Substitutions in a minibinder for ribose-phosphate pyrophosphokinase

The target is ribose-phosphate pyrophosphokinase from Alphaproteobacteria.

Target sequence: MNALVLGFAHSLSSAQALAAQLGLPCDKVGVHRFPDLESLVQVPRSAPTVILHRSLNDPNAKLIELILAASAARDGGARRVVLVAPYLAYMRQDMAFKPGEAVSQRVIGQLIAAHFDGIVTVDPHLHRVATLAQAVPGIPAIALSAAPVLASAIEAGQDPVIVGPDSEARQWIESIARPLGLDMLLGSKERFGDRKVALSIAGIEKAKGRSAILVDDVISSGETLIAAAGALRKAGAQRIEALATHCLASSEDLARMTASGIARIVSTDSIPGPTCGPTLAPLLADALKSSGLLQT

Starting binder sequence: NRERRTEQDLQDFLYYRAMIRQLAAKPKMSRRRAKRAFRFIRKWIAKAKLSAKNRRKVLRALRRAQKKFARRQKGRRRRRRRRRR

Co-folded model of the target and the binder:
């Protein structure tokens, strides 16, 4: 046995799907939290190459537990420990926006680089660095696009309009819509006096009588998507759906999005939850096979 | 740098290969939409900063996907003619 996938309870089904795509065994890392919230981590077995798989929403305890698991895997014989984090936190904190703020991307990136021999993630939301390797220096660092996976969830034959709620995401939205031959629209915020900000979507009349799919890399509170849905309904869109790589939305946020007229909310399986649809496992497996990270 | 270009080449390669596979697998895409999609992807591959090796691989994958799509469209047209008769 030359390689092993290690998953954690919260995202174990996704780790198992990845292992199946790779033709590898998959075991669960034992995590016990003491009353003082210290974590005890037990790796049930090891291999020369270990893939630690974990979604890093709510990341702080999980990061420590991953570092402990990497150490335990090395003690058990691992010569290479690769992190697969389908969602990677902290990458949006890429500068000090106010004096005294930590540049968390740099700090967390250096921590990952110190403890793992490679990292694979999906749509890490990079702004001020061009590559994941700039955030996670000194090891192979692969940032995948979920665009093909999101494209798999789009019924292109229904000729929906693809709508990005933020014009800054143009390139990413194009990477989904253009390969499917679909129309796309982009939102921007406009002010109407000092009291109201409304979302404006140039060419919104193209949505009249059509299905519209709002697409974003991360759903957090959903406020921008709610605003975009309102504009699309007013313009006469027949059906509005939302599609994202990562969904951090609470049940309350999802209820508000549904109440606003978003008929279906779908994410990849990067973060476990009620919105999960298309799986990242084939994409992640392809990346691991093509990167050399599994070779001895 | 060289490491940055190597990782970016891999990431772009994986995007194009996965997207091409999705196009090849879409059963309900019209001939006109598929033609537009394949033309766009070919144009994007031509402009991408892919290595020569990876560019050749994605272009080969694209040609196979176009052939696969054309075969399905031909088979669908034959079945429609039989049903109408």
């Amino acid at each position: 046995m030359n390689a092993l996938v290690l998953g954690f309870a919260h995202s174990l089904s996704s780790a198992q799907a990845l292992a199946a795509q790779l033709g590898l065994p998959c075991d669960k890392v034992g995590v016990h939290r003491f009353p003082d919230l210290e974590s005890l981590v037990q790796v049930p077995r090891s291999a020369p190459t270990v893939i630690l798989h974990r979604s890093l929403n709510d990341p702080n305890a999980k990061l420590i537990e991953l570092i402990l698991a990497a150490s335990a895997a090395r003690d058990g014989g691992a010569r290479r420990v690769v992190l697969v984090a389908p969602y990677l936190a902290y990458m949006r904190q890429d500068m000090a926006f106010k004096p005294g703020e930590a540049v968390s991307q740099r700090v967390i990136g250096q921590l990952i680089a110190a403890h793992f021999d490679g990292i694979v993630t999906v749509d890490p939301h990079l702004h001020r660095v061009a590559t994941l390797a700039q955030a996670v220096p000194g090891i192979p660092a692969i940032a995948l696009s979920a665009a093909p996976v999101l494209a798999s969830a789009i019924e292109a034959g229904q000729d929906p309009v693809i709508v990005g709620p933020d014009s800054e995401a143009r390139q990413w939205i194009e990477s989904i819509a253009r390969p499917l031959g679909l129309d796309m629209l982009l939102g921007s915020k406009e002010r109407f006096g000092d009291r109201k900000v409304a979302l404006s979507i140039a060419g919104i009349e193209k949505a009249k009588g059509r299905s519209a799919i709002l697409v974003d890399d991360v759903i957090s509170s959903g406020e921008t998507l709610i605003a975009a849905a309102g504009a699309l309904r007013k313009a006469g869109a027949q059906r509005i759906e939302a599609l994202a790589t990562h969904c951090l939305a609470s049940s309350e946020d999802l209820a508000r999005m549904t109440a606003s007229g978003i008929a279906r909310i779908v994410s990849t399986d990067s973060i476990p939850g009620p919105t999960c649809g298309p799986t990242l496992a084939p994409l992640l497996a392809d990346a691991l096979k093509s990167s050399g990270l599994l070779q001895t | 740098n060289r490491e940055r270009r190597t990782e970016q080449d891999l990431q772009d390669f994986l995007y194009y290969r996965a997207m091409i596979r999705q196009l090849a697998a879409k059963p309900k895409m019209s001939r006109r939409r598929a033609k537009r999609a394949f033309r766009f992807i070919r144009k994007w591959i031509a402009k991408a900063k892919l290595s020569a090796k990876n560019r050749r691989k994605v272009l080969r994958a694209l040609r196979r996907a176009q052939k696969k799509f054309a075969r399905r469209q031909k088979g669908r047209r034959r079945r429609r003619r039989r049903r109408r008769r």

All structures and binding effects here are model predictions, and experiments might show something different.

Can L23F/K28L/A37S be expected to help the starting binder engage the target?

Result: No, the step is predicted to be detrimental. In binder helix 2, A37 rests against target L180, whereas S37 hydrogen-bonds to the backbone of target P179. Binder F23 only grazes the target, and L28 makes no steady contact. Binder Y15 and M19 also lose target A147, so the new bond may not repay the lost nonpolar packing. The starting design remains the reference.

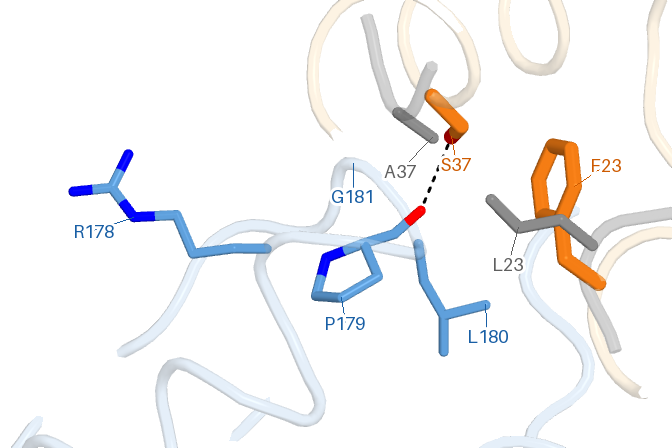
A37S and L23F near target P179 and L180, with old side chains gray, new ones orange and target residues blue. The close-ups each come from a single predicted structure, whose polar contacts are dashed; the text counts only contacts that most of the models share.

Does L14R/R21L/Q22R strengthen the binder's predicted hold on the target?

Result: No, predicted binding gets far weaker, and the step is discarded. In the reference's helix 1, L14 lies against target D286 and A287, R21 forms a salt bridge with D286, and Q22 meets target P148 and S152. The variant cannot be placed reliably on the target, so its contacts are unknown. Putting bulky, charged arginines at two packing positions is a plausible cause.

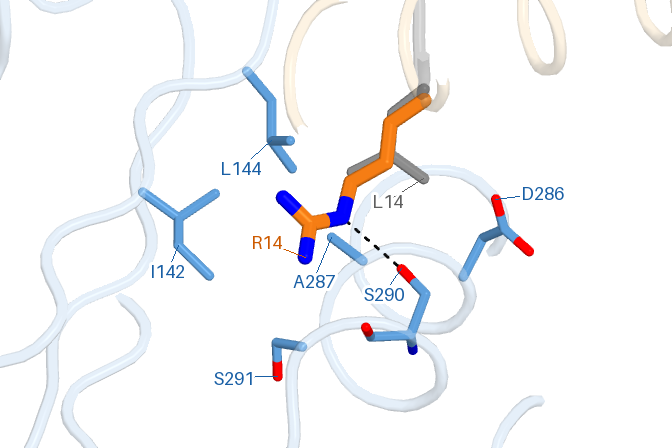
L14R beside target D286 and A287.

Would E3R/E7I/I41L be likely to compromise the binder's hold?

Result: Unlikely; the modelled hold tightens. Near the start of binder helix 1, E7 hydrogen-bonds to the backbone of target A141, while I7 instead covers target P140, A141 and I142. A branched hydrocarbon seems to suit this nonpolar patch, though it cannot take sole credit. Binder R3 merely brushes target G138 and I139, and L41 preserves the contact with target P179. This design becomes the reference.

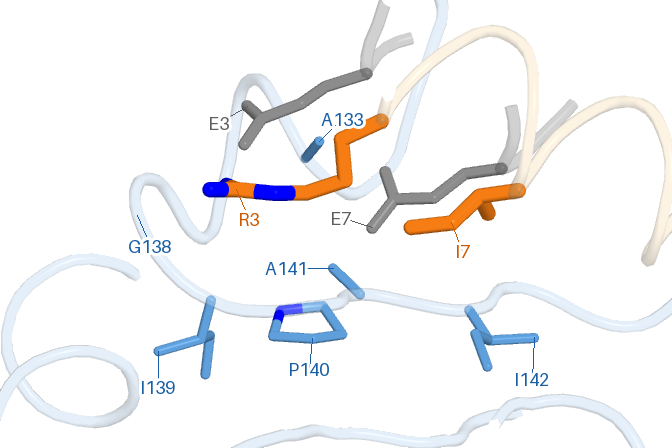
E7I and E3R along target G138 to I142.

Is Q22V/K26Q/R33L/W44M predicted to make this a better or a worse binder?

Result: A better binder, by prediction. Binder V22 adds target A151 to its contacts with P148 and S152. In the binder loop, Q26 bonds to the backbone of target I154 and A156, where lysine reached A151 and I154, and packs against A156 and L180. Binder L33 stays against target D159 and L182, while the salt bridge to D159 passes from binder R33 to R32.

Closer packing around the loop, where binder M29 also gains target A156, may outweigh two losses: M44 gives up tryptophan's contacts with the target helix around P179, and binder R21 parts from target D286. All four substitutions enter the reference.

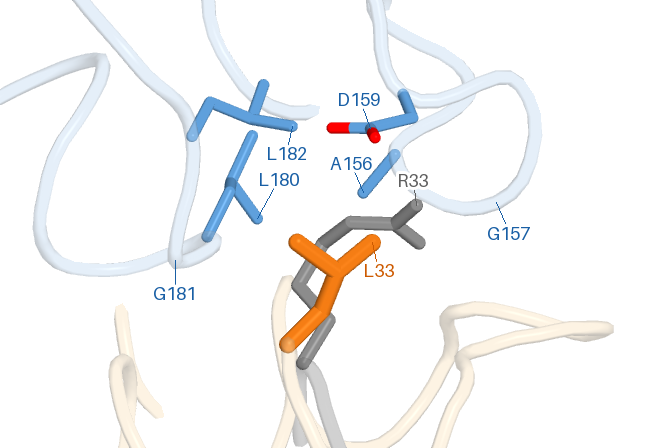
R33L near target D159 and L182.

How would predicted binding shift if the binder took on Q11E/A18G/R31S?

Result: It would probably not shift. In binder helix 1, E11 packs against target A143 and bonds to its backbone just as glutamine does. Binder G18 loses most of alanine's contact with target P148, and position 31 has no steady contact either way. The reference is unchanged.

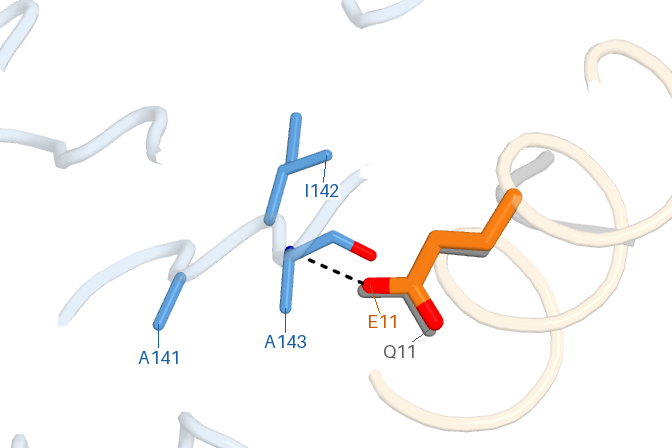
Q11E beside target A141, I142 and A143.

Can Q11E/R17E/R77E be regarded as beneficial for modelled engagement of the target?

Result: No, it is predicted to be inconsequential. Binder E11 again keeps its contacts with target A143, and position 77, in binder helix 3, has no steady target contact. Binder R17E turns a salt bridge with target D286 into a meeting of like charges. The apparent lack of cost suggests that this bridge contributes little. The reference stands.

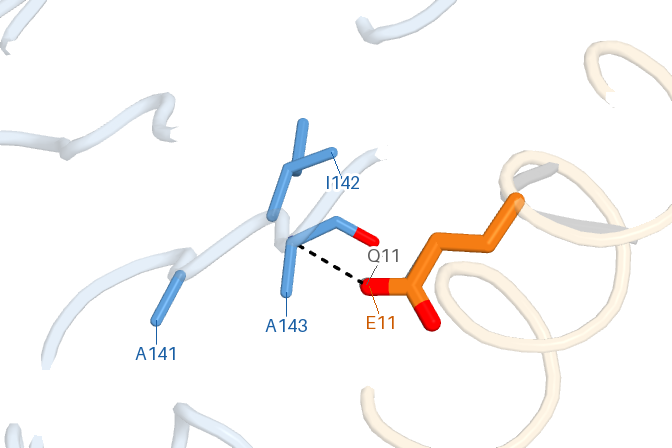
Q11E next to target A143.

Does Y15V/M19W/L33Q strengthen how the binder holds the target in the model?

Result: No, predicted binding gets weaker. In binder helix 1, Y15 lies across target A147, P148 and S175 and bonds to the S175 backbone. The shorter V15 reaches only target S145 and P148. Binder W19 adds target I176 and L180 to methionine's contacts, while Q33 trades leucine's packing for a backbone bond to target A156. Losing the tyrosine may hurt, as may the bulk of tryptophan. None is kept.

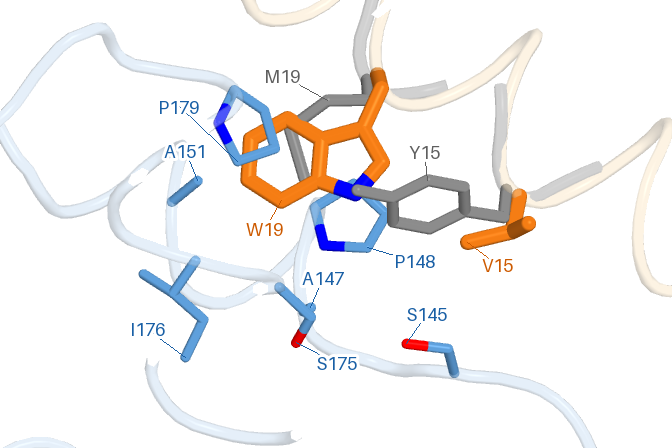
M19W and Y15V near target P148, S175 and P179.

Would I7L/L10F/M19Y/L23T be expected to compromise the hold?

Result: Yes, the predicted hold is far weaker, and the reference stays. Binder L7 only skims target A141 and I142, losing isoleucine's packing. Yet binder F10 adds target I142 and A287, Y19 bonds to the backbone of target S175 and I176, and T23 bonds to that of target P179. Binder L14, Y15 and M29 lose target D286, A147 and A156, respectively. The larger rings may unsettle helix 1, but the contacts do not readily explain so large a drop.

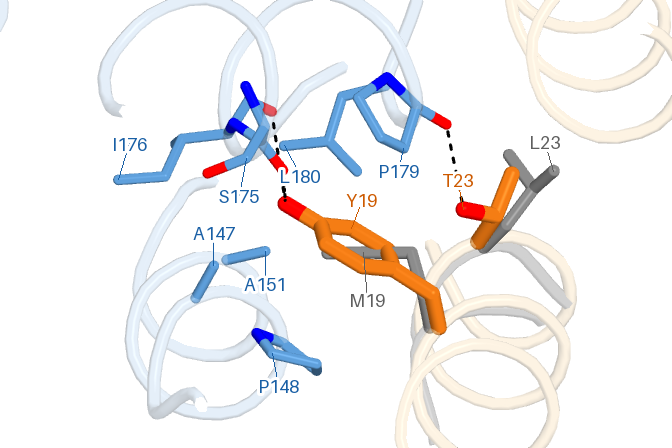
M19Y and L23T near target S175, I176 and P179.

Does the model make R4E/K28G/R31A/L33Q a better or a worse binder?

Result: Neither; predicted binding stays comparable. Binder positions 4, 28 and 31 have little or no target contact before or after. Binder Q33 again swaps packing on target D159 and L182 for a backbone bond to A156, and binder R32 loses its bridge to D159. That tolerance points toward Y15V or M19W as the trouble in the earlier step containing L33Q. The reference is retained.

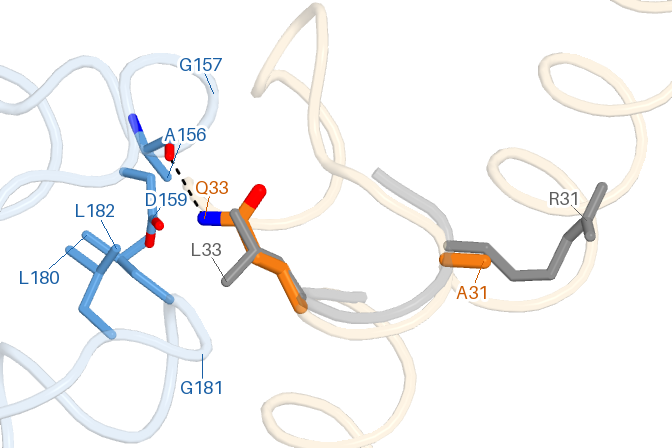
L33Q and R31A near target A156, D159 and L182.

How would binding be expected to shift with Q11I/A18I/M29G/A37V?

Result: It would likely weaken. Binder M29 rests on target A156 and L180, and glycine has no side chain to do so. Binder V37 keeps target P179 but also loses L180. Binder I11 gains target I142 while forfeiting the backbone bond to A143, and I18 adds target L283. Uncovering the nonpolar L180 may cost more than these additions bring. The step is dropped.

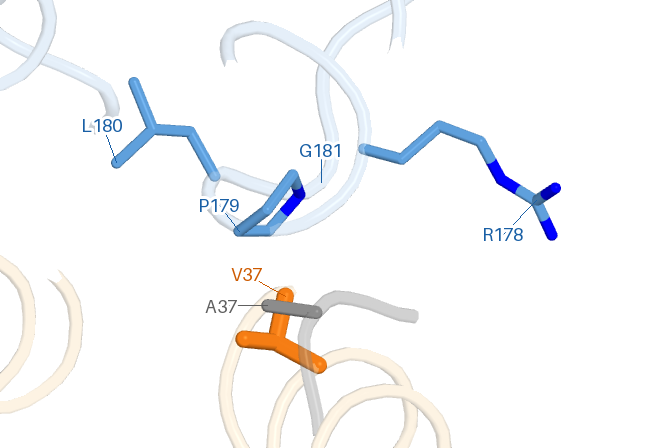
A37V beside target P179 and L180.

Can I7L/V22T/L33H be considered beneficial for predicted engagement?

Result: No, the model finds it inconsequential. Binder T22, similar in shape to valine, stays against target A151 and S152 and bonds to the P148 backbone. Binder H33 shifts onto target A156 and G181, bonding to the backbone of L180 and G181. Binder L7 again makes only glancing contact, so I7L alone probably does not explain the earlier large drop, although the new bonds could mask a cost. The reference holds.

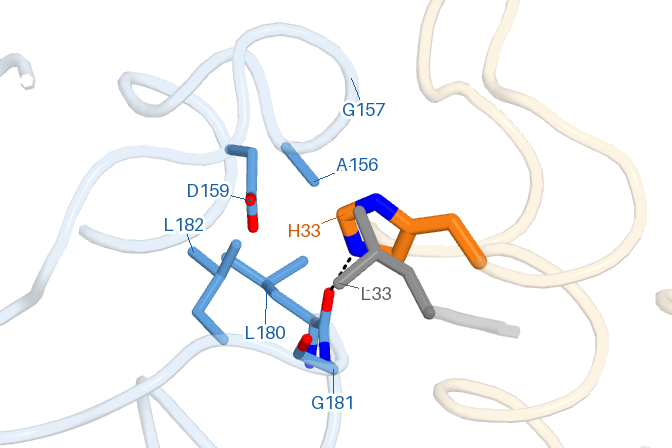
L33H near target A156, L180 and G181.

Does R4H/I7M/M29Q/L33V strengthen the computed hold on the target?

Result: No, binding is predicted to weaken. Binder M7 keeps target I142 but loses P140, and the polar Q29 only brushes the target A156 and L180 that methionine covers. Binder V33 moves from target D159 and L182 to A156 and G181, while H4 remains peripheral. Salt bridges appear from binder R21 to target D286 and from binder R36 to target D159, but apparently cannot offset the thinner packing. Nothing is carried forward.

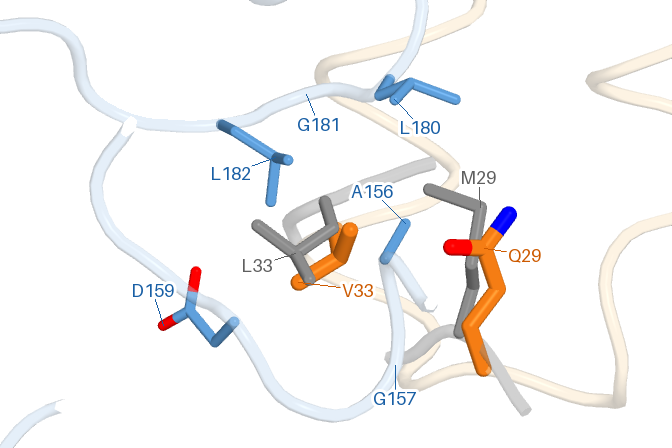
L33V and M29Q near target A156 and L180.

Would M19W/Q26K/F40A be likely to compromise the modelled hold?

Result: Yes, the predicted hold weakens. Binder W19 again spreads onto target I176 and L180, while neighboring binder Y15 loses target A147. Restoring lysine at binder position 26 gives backbone bonds to target A151 and I154 but sacrifices packing on A156 and L180. In binder helix 2, A40 is too short to replace the phenylalanine against target R178 and P179. Any of these could contribute, and the reference is kept.

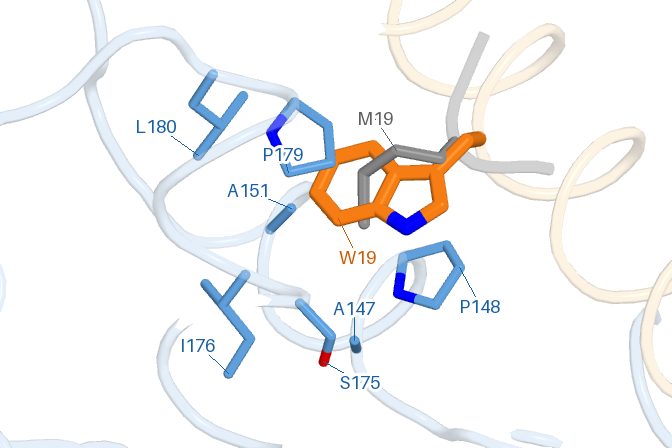
M19W among target A147, A151, I176 and L180.

Is L14M/M29K/L33F expected to give a better or a worse binder?

Result: A worse binder, in the prediction. Binder M14 keeps target D286 and A287 and adds L144. The charged binder K29, however, leaves target A156 and L180 and only grazes G157. Binder F33 meets target A156 instead of D159 and L182, and binder R32 loses its bridge to D159. As with glycine and glutamine at position 29, lost nonpolar cover is a reasonable suspect. The step is not adopted.

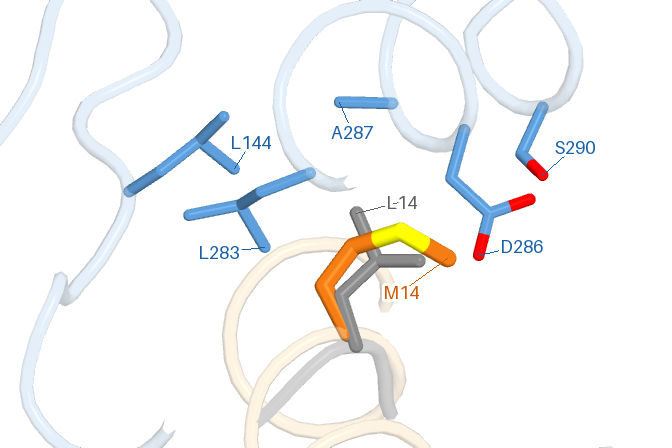
L14M near target L144, D286 and A287.

The best predicted design combines E3R/E7I/I41L with Q22V/K26Q/R33L/W44M. It is computed to bind better than the start, with a confidently modelled interface.

Final binder sequence: NRRRRTIQDLQDFLYYRAMIRVLAAQPKMSRRLAKRAFRFLRKMIAKAKLSAKNRRKVLRALRRAQKKFARRQKGRRRRRRRRRR

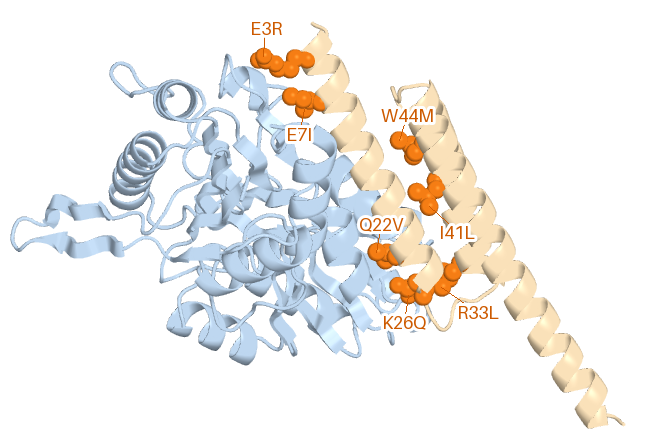
The final complex, with the target pale blue, the binder pale orange and side chains that differ from the start as orange spheres.

Although no substitution is tested alone, the predictions favor well-fitted nonpolar packing supported by hydrogen bonds to the target backbone. In binder helix 1, that means isoleucine at 7 for target P140 and I142, leucines at 10 and 14 for the target helix from D286 to S291, and tyrosine at 15 for target P148 and S175. Methionine at 19 sits between target P148 and P179, with compact valine or threonine nearby at 22. Binder position 11 accepts glutamine or glutamate, both bonding to target A143.

Around target A156, P179 and L180, the predictions favor binder Q26 and a nonpolar M29, with small A37, aromatic F40 and aliphatic L41 from helix 2. Binder position 33 is more forgiving, accepting glutamine or histidine in place of leucine, and salt bridges to target D159 and D286 appear individually dispensable.

The predictions argue against aromatic rings at binder position 19, replacing M29 or A37, shortening Y15 or F40, and introducing arginines at 14 and 22 together, since each occurs only in steps with weaker modelled binding.